A phenylalanine near the end of the target's sequence offers its ring to one helix of an 84-residue minibinder, while a neighbouring binder helix lies across a largely hydrophobic patch edged by aspartates. The target is a glycosyltransferase family 2 protein from Klebsiella, possibly just one domain of it. Every structure and binding effect here is a computed best guess, not a measurement.

Target sequence: MSVSIIIPVYNVSSYLEEAINSVLEQISKNDEIIIVNDGSTDDSGEKIDCLYSNHPNVIIIHTTNYGLGGARNNGLKHATKEFVYYFDSDDILSPGLIESFYGFVE

Starting binder: VSRESLLEVDEIIRSAKREAKKDDSPKARAAQIKLIDIQFLLQYLITSKINERVIEAIKSIARRVAEDYPPLRDQMEEALSYLQ

The two are predicted to dock like this:
């Protein structure tokens, strides 16, 4: 089992690091995170590039603003894994949840 | 557990998350995180396949939310009724 986690980002500079790190810190080497910067007008896009552009499991997509549904669809185009999950950029995922999930579905 | 029941739970969890976001307290934030955990697990059931261990995990988390954050107790009990 592997997961593609799609994270739409729009003007969430103050929240995005904590949110993305809550997922990034628990994915396996076969999982991927797809960050979609949906035309942010704050420094969200620059922050994403600075923090995550060199991470092997992270794909960063910058677009003009298409809205939440459009950003999710743009991310889905790049998803390659068995299970796709849409994660909000101001949410926090509990530590260990993804590992527990893999234990449930084996 | 039917697909229809899972979609009802999904609507309940989305509504509960919106309600919890109105409260700035640490208990409300803890509840929000648990609801997000439920959303993750629930999306697997809806989009992939029924798994009893995943269902039991959702139920366990929902019970903890009901216990720890009373403003959502009724909503969590309703969600649990669909997961019987």
């Amino acid at each position: 089992m592997s997961v593609s986690i799609i994270i739409p980002v729009y003007n969430v500079s103050s929240y995005l690091e904590e949110a993305i790190n809550s997922v990034l810190e628990q994915i396996s080497k076969n999982d991927e995170i797809i960050i979609v910067n949906d035309g942010s007008t704050d420094d969200s896009g620059e922050k994403i590039d600075c923090l995550y552009s060199n991470h092997p499991n992270v794909i960063i997509i910058h677009t003009t603003n298409y809205g939440l549904g459009g950003a999710r669809n743009n991310g889905l185009k790049h998803a390659t894994k068995e299970f796709v999950y849409y994660f909000d950029s101001d949410d926090i995922l509990s530590p260990g949840l993804i590992e527990s999930f893999y234990g449930f579905v084996e | 557990v039917s697909r229809e029941s899972l979609l009802e739970v999904d609507e309940i969890i989305r509504s509960a998350k919106r309600e919890a976001k109105k409260d700035d307290s640490p208990k409300a934030r803890a509840a929000q995180i648990k609801l997000i955990d439920i959303q993750f697990l629930l999306q697997y059931l809806i989009t992939s396949k029924i798994n009893e261990r995943v269902i039991e995990a959702i139920k366990s988390i929902a019970r903890r939310v009901a216990e720890d954050y009373p403003p959502l107790r009724d909503q969590m009990e309703e969600a649990l009724s669909y997961l019987q």

Each round is compared with the baseline, the best design up to that point.

## Round 1: positions 33 and 37

Q: With valine in place of Ile33 and glutamate in place of Asp37, is the binder expected to hold the target more weakly or more strongly?

A: Far more weakly, the prediction says, so the baseline stays. In helix 2, Ile33 rests on the target's Ile92 and Ser94, while Asp37 hydrogen-bonds to Ser94, including its backbone, and touches Leu97. The variant has no reliable placement. Glutamate may overshoot those bonds, or valine may fall short of its partners; the pairing hides which matters.

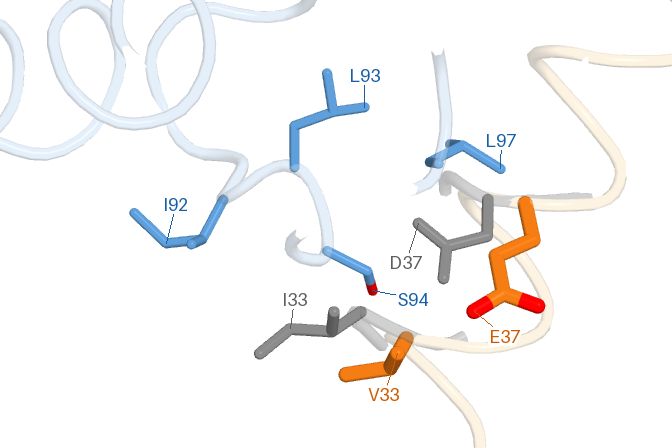
Valine for Ile33 and glutamate for Asp37 near the target's Ile92, Ser94 and Leu97, with old side chains gray, new ones orange and target residues blue. Throughout, dashed lines are the polar contacts of just the one model drawn; some don't hold up in repeat predictions, and the text doesn't count them.

## Round 2: position 53

Q: Is lysine in place of Arg53 predicted to leave the target bound more firmly?

A: No, about as firmly in the model, and arginine stays. From helix 3, Arg53 lies against the target's Phe104 and hydrogen-bonds to the backbone of its Gly103. Lysine loses the bond but still lays its long chain on the ring, suggesting that the bond is dispensable.

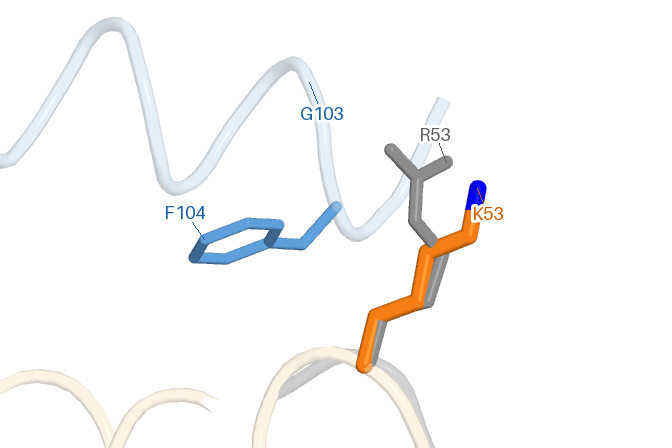
Lysine for Arg53 beside the target's Gly103 and Phe104.

## Round 3: positions 43 and 48

Q: If we put threonine in place of Gln43 and methionine in place of Ser48, does the modelled binder hold on any differently?

A: Yes, it is predicted to hold on better, and both substitutions enter the baseline. Both lie in helix 2. Threonine gives up glutamine's hydrogen bond to the backbone of the target's Val84 but keeps the packing on Phe83 and Tyr85. Serine only grazes the target's Phe83, whereas methionine settles against it. Fuller cover of that ring may help, though neither change is tested alone.

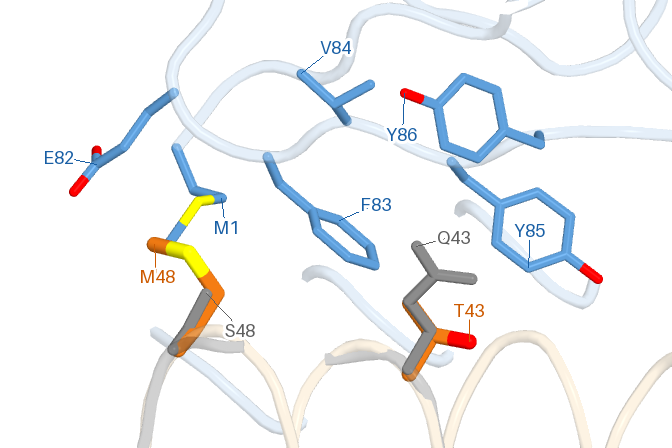
Threonine for Gln43 and methionine for Ser48 near the target's Phe83, Val84 and Tyr85.

## Round 4: positions 36 and 53

Q: What is the call on leucine in place of Ile36 with serine in place of Arg53: keep, cut or indifferent?

A: Cut; predicted binding worsens sharply. Leucine, in helix 2, touches the target's Asp91 just as isoleucine does. Serine still meets the target's Phe104 but loses the bond to Gly103. Lysine sheds that bond harmlessly, so these contacts do not explain the drop. Serine's shortness or leucine's different branching could be responsible.

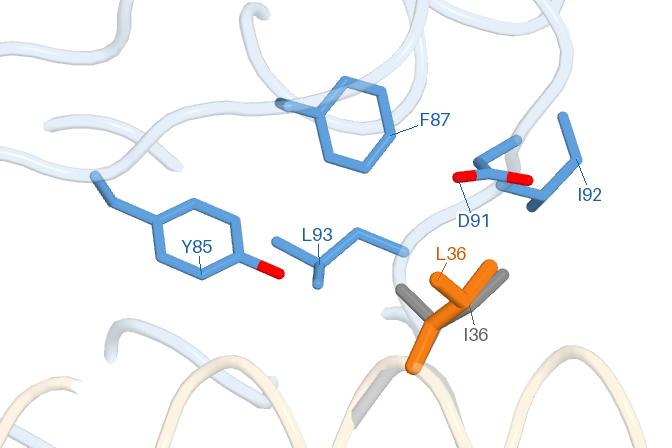
Leucine for Ile36 near the target's Phe87, Asp91 and Ile92.

## Round 5: position 53

Q: On the present baseline, does lysine in place of Arg53 sacrifice predicted binding strength?

A: No, computed strength is roughly preserved, and arginine again stays. Lysine keeps the contact with the target's Phe104 without bonding to Gly103, so the result of round 2 holds with the altered helix 2.

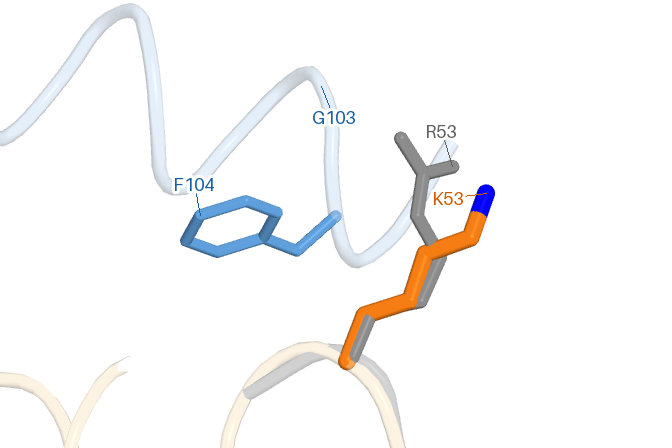
Lysine for Arg53 next to the target's Gly103 and Phe104.

## Round 6: position 49

Q: What does tyrosine in place of Lys49 do to modelled binding?

A: It strengthens predicted binding and joins the baseline. Neither side chain makes lasting contact with the target, so the contacts offer no explanation. The position lies in the loop after helix 2, where tyrosine might act indirectly by steadying the binder.

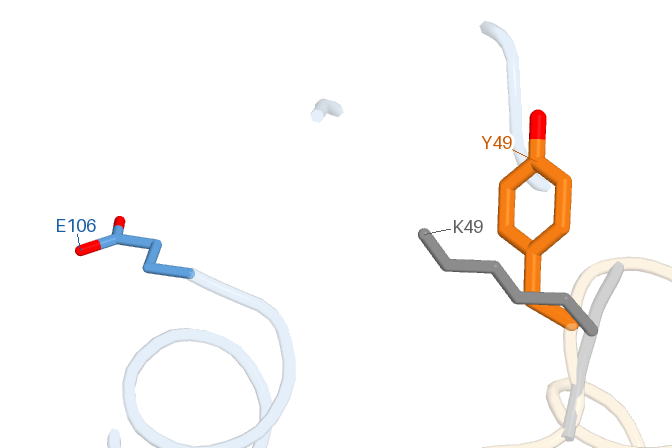
Tyrosine for Lys49, with the target's Glu106.

## Round 7: position 40

Q: Is a variant with histidine in place of Phe40 predicted to bind more weakly or more strongly?

A: Much more weakly, by prediction, and phenylalanine stays. From the middle of helix 2, Phe40 nestles among the target's Phe83, Tyr85, Leu97, Ile98 and Phe101. With histidine, the model cannot dock the binder convincingly. A smaller, polar ring presumably fills this greasy hollow poorly and buries nitrogens that need hydrogen-bond partners.

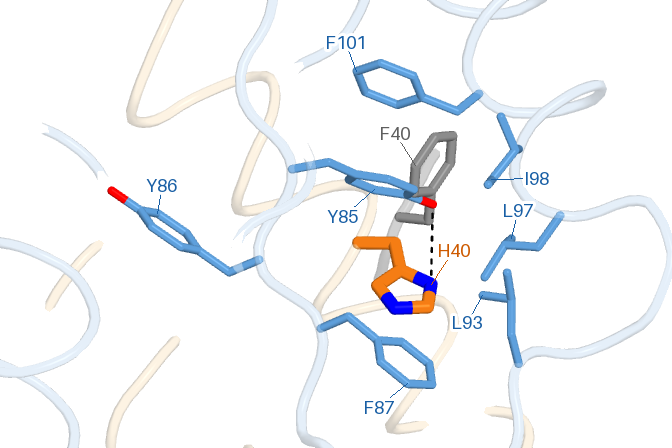
Histidine for Phe40 among the target's Tyr85, Leu97, Ile98 and Phe101.

## Round 8: position 67

Q: Is the target expected to be bound more firmly with arginine in place of Glu67?

A: No, about as firmly by prediction, so glutamate remains. This helix 3 position has no steady contact with the target before or after, which probably explains why even a charge reversal passes unnoticed.

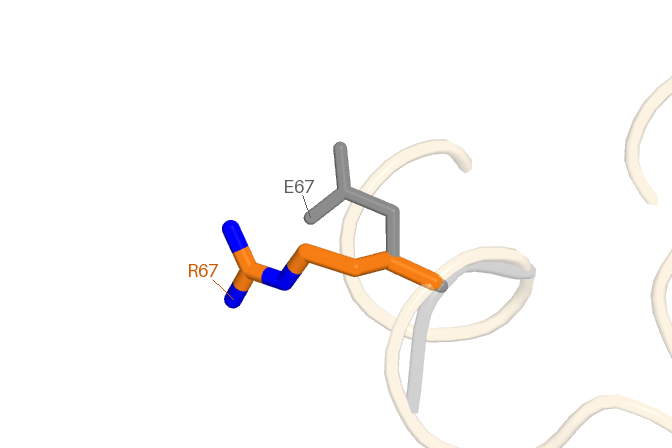
Arginine for Glu67, with no target residue near enough to draw.

## Round 9: positions 43 and 48

Q: If we swap in methionine in place of Thr43 and proline in place of Met48, does the binder's computed hold change?

A: Yes, it loses much of its predicted hold, and the baseline stands. Thr43 sits on the target's Phe83 and Tyr85, and Met48 on its Met1, Glu82 and Phe83. The variant's position on the target is uncertain. Proline lacks a backbone NH and could distort the end of helix 2, while methionine could crowd the rings; either might be to blame.

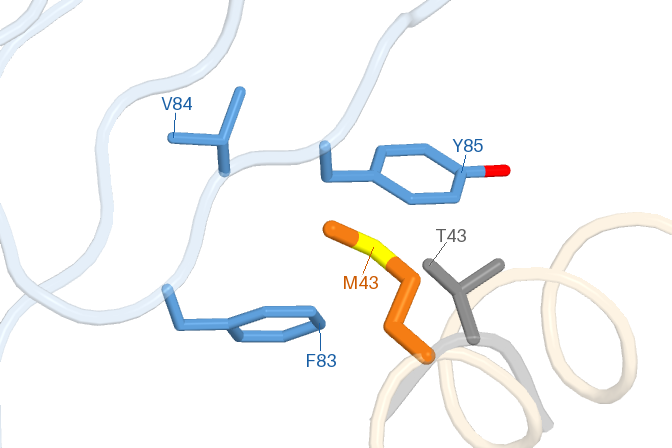
Methionine for Thr43, laid onto the earlier design's pose, near the target's Phe83, Val84 and Tyr85.

## Round 10: positions 44 and 53

Q: Leucine in place of Tyr44, together with leucine in place of Arg53: keep, cut or indifferent?

A: Cut; modelled binding is far worse. Tyr44, in helix 2, spans the target's Met1, Phe83, Phe101 and Val105, while Arg53 engages its Gly103 and Phe104. No trustworthy complex emerges for the variant. Losing tyrosine's broad ring is a plausible cause, but the change at 53 may contribute.

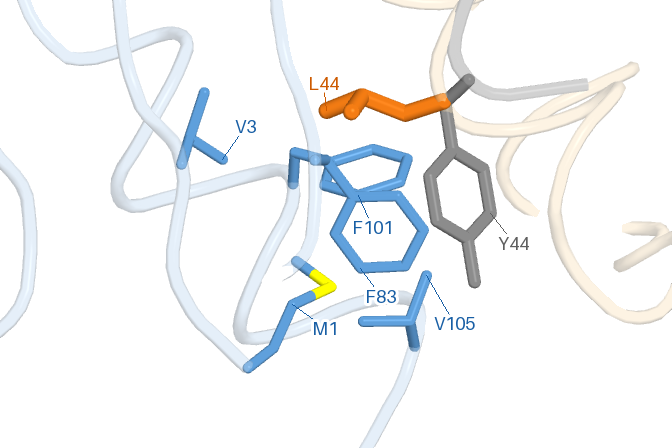
Leucine for Tyr44 near the target's Met1, Phe83, Phe101 and Val105.

## Round 11: position 36

Q: Does threonine in place of Ile36 sacrifice computed binding strength?

A: No, predicted strength improves, and threonine is carried forward. Isoleucine touches the target's Asp91 and Ile92; threonine touches its Phe87 and Asp91. A smaller branched side chain with a hydroxyl may suit this border between a ring and a charge. The gain comes even though the binder's Lys17 loses its salt bridge to the target's Asp88, and the binder's Phe40 its contact with the target's Ile98.

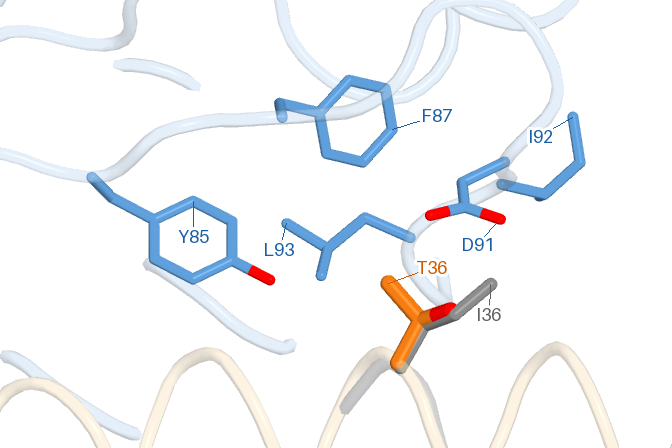
Threonine for Ile36 near the target's Phe87, Asp91 and Ile92.

## Round 12: position 51

Q: What does isoleucine in place of Asn51 do to predicted binding?

A: It weakens computed binding, so asparagine stays. From the loop before helix 3, Asn51 hydrogen-bonds to the backbone of the target's Phe104. Isoleucine's side chain cannot do that and leans on the target's Val105 instead, apparently a poor trade.

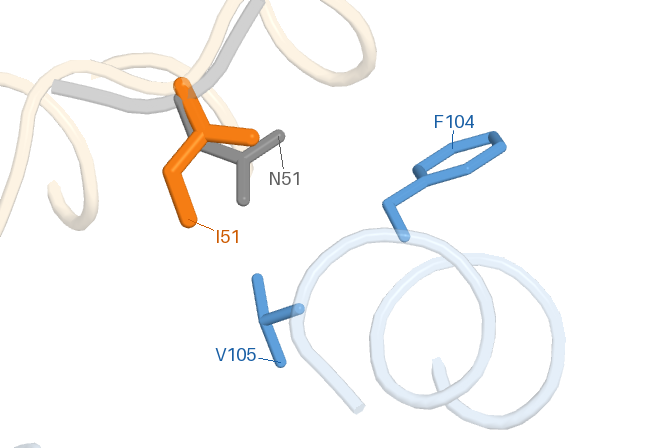
Isoleucine for Asn51 beside the target's Phe104 and Val105.

## Round 13: position 21

Q: Would arginine in place of Lys21 make modelled binding weaker or stronger?

A: Probably neither; the two are predicted to be roughly equal, and lysine remains. Both reach from helix 1 to form salt bridges with the target's Asp90 and Asp91. Either positive group seems to serve.

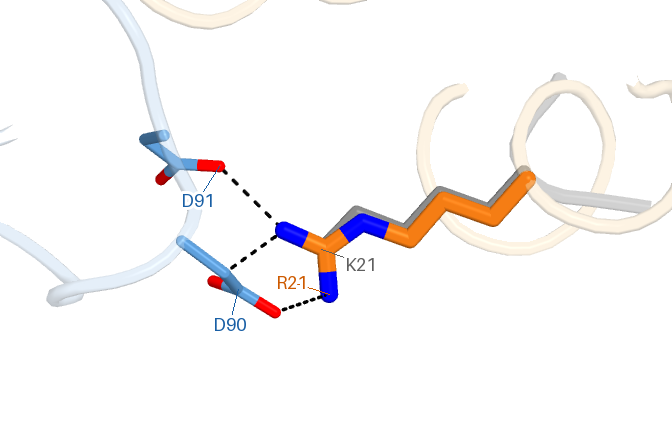
Arginine for Lys21 with the target's Asp90 and Asp91.

## Round 14: position 39

Q: Is glutamate in place of Gln39 expected to leave the target held more firmly?

A: No, about as firmly in the model, and it is not adopted. Glutamine, in helix 2, only brushes the target's Tyr85. Glutamate brings a negative charge near the target's Asp91, with no evident penalty. Perhaps water or the binder's nearby lysines soften the repulsion.

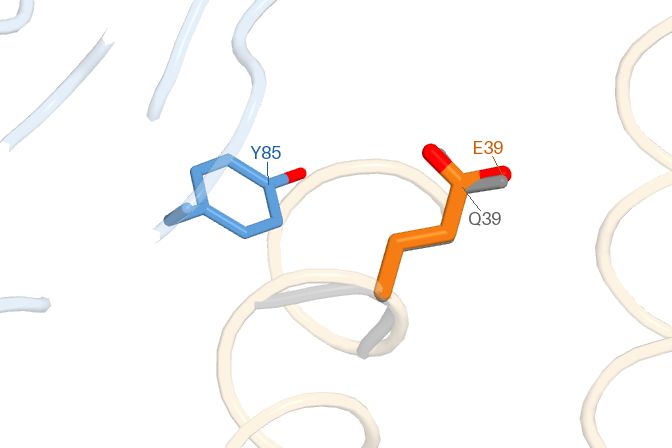
Glutamate for Gln39 near the target's Tyr85.

## Round 15: position 51

Q: If we put tyrosine in place of Asn51, does the modelled binder hold on any differently?

A: Yes, its predicted hold is far weaker, and the baseline is unchanged. Asparagine bonds to the backbone of the target's Phe104, whereas the tyrosine variant finds no convincing docked arrangement. A bulky ring may both forfeit that bond and crowd the loop, which would fit a larger loss than isoleucine's.

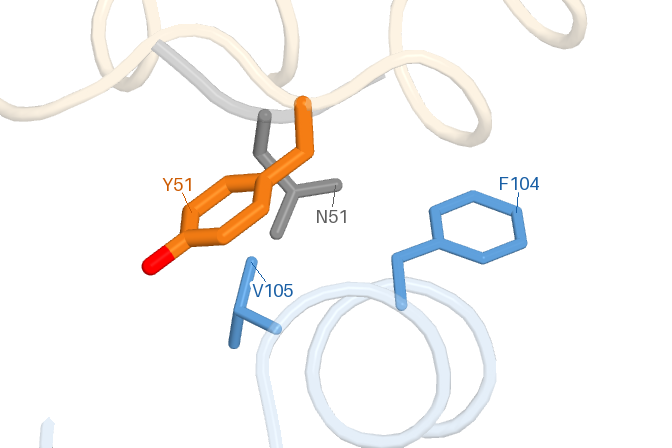
Tyrosine for Asn51 near the target's Phe104 and Val105.

## Round 16: position 53

Q: Keep, cut or indifferent on histidine in place of Arg53?

A: Indifferent; predicted binding is flat, so arginine stays. In this baseline it hydrogen-bonds to the backbone of the target's Gly103 and Phe104, and lies on the latter's ring. Histidine retains only the ring contact. As with lysine, a sizeable side chain against the ring appears sufficient.

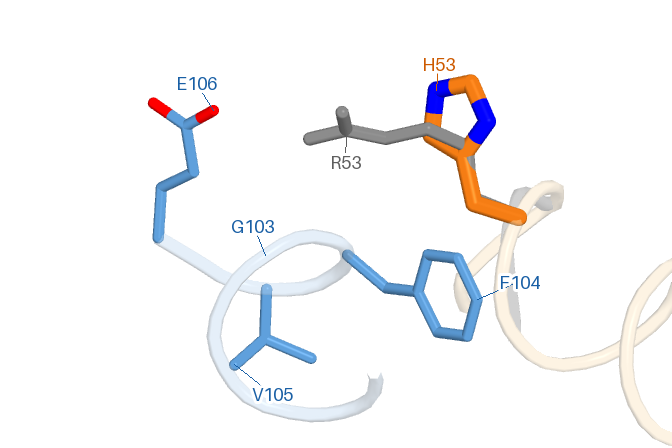
Histidine for Arg53 beside the target's Gly103 and Phe104.

## Round 17: positions 48 and 51

Q: Does isoleucine in place of Met48, with glutamine in place of Asn51, sacrifice modelled binding strength?

A: Yes, predicted strength falls, and neither is kept. Isoleucine preserves methionine's contacts with the target's Glu82 and Phe83, and glutamine preserves the bond to its Phe104 backbone, so no lost contact explains the result. Glutamine's extra length or isoleucine's stiffer branching may worsen the fit.

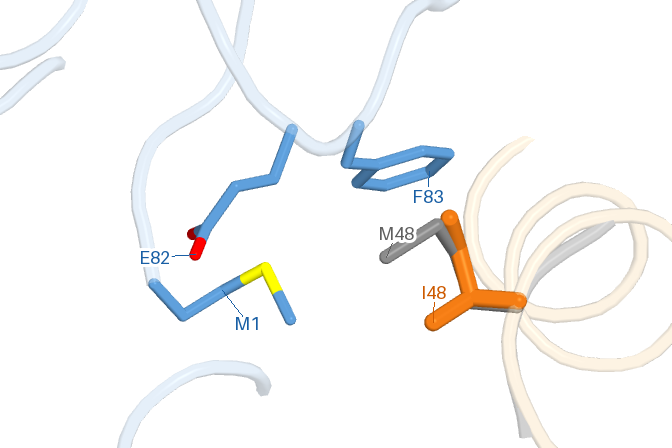
Isoleucine for Met48 near the target's Met1, Glu82 and Phe83.

## What the target wants

The best design carries threonine in place of Ile36, threonine in place of Gln43, methionine in place of Ser48 and tyrosine in place of Lys49. It is predicted to bind far better than the start, with a confidently modelled interface.

Final binder: VSRESLLEVDEIIRSAKREAKKDDSPKARAAQIKLTDIQFLLTYLITMYINERVIEAIKSIARRVAEDYPPLRDQMEEALSYLQ

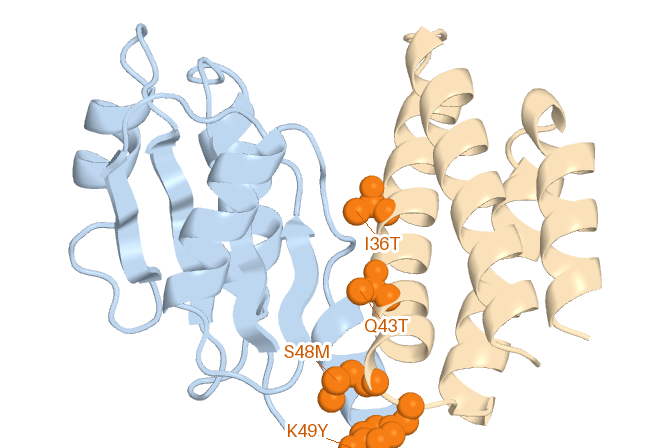
The whole final complex, with the target pale blue, the binder pale orange and side chains that differ from the start as orange spheres.

The predictions favor a hydrophobic face on helix 2. The binder's Phe40 and Tyr44, flanked by Leu41, cover the patch formed by the target's Phe83, Tyr85, Leu97 and Phe101. Thr43 and Met48 are favored as a pair around the target's Phe83, and a small, partly polar threonine at 36 beside its Phe87 and Asp91. Tyrosine at 49 is favored for reasons the contacts leave open.

Around that core, the models support keeping the binder's Ile33 and Asp37 against the target's Ser94, and a compact asparagine at 51 bonded to the backbone of its Phe104. That residue's ring meets the binder's Val54, Ala57 and position 53, where arginine, lysine and histidine serve about equally. Positive side chains at 17 and 21 face the target's aspartates, with lysine or arginine acceptable at 21.

The predictions argue against a polar ring at 40 and against hydrophobic or bulky replacements at 51. Lengthening Asp37, shrinking Tyr44, and placing proline at 48 or serine at 53 also deserve caution, though each is seen only alongside another substitution.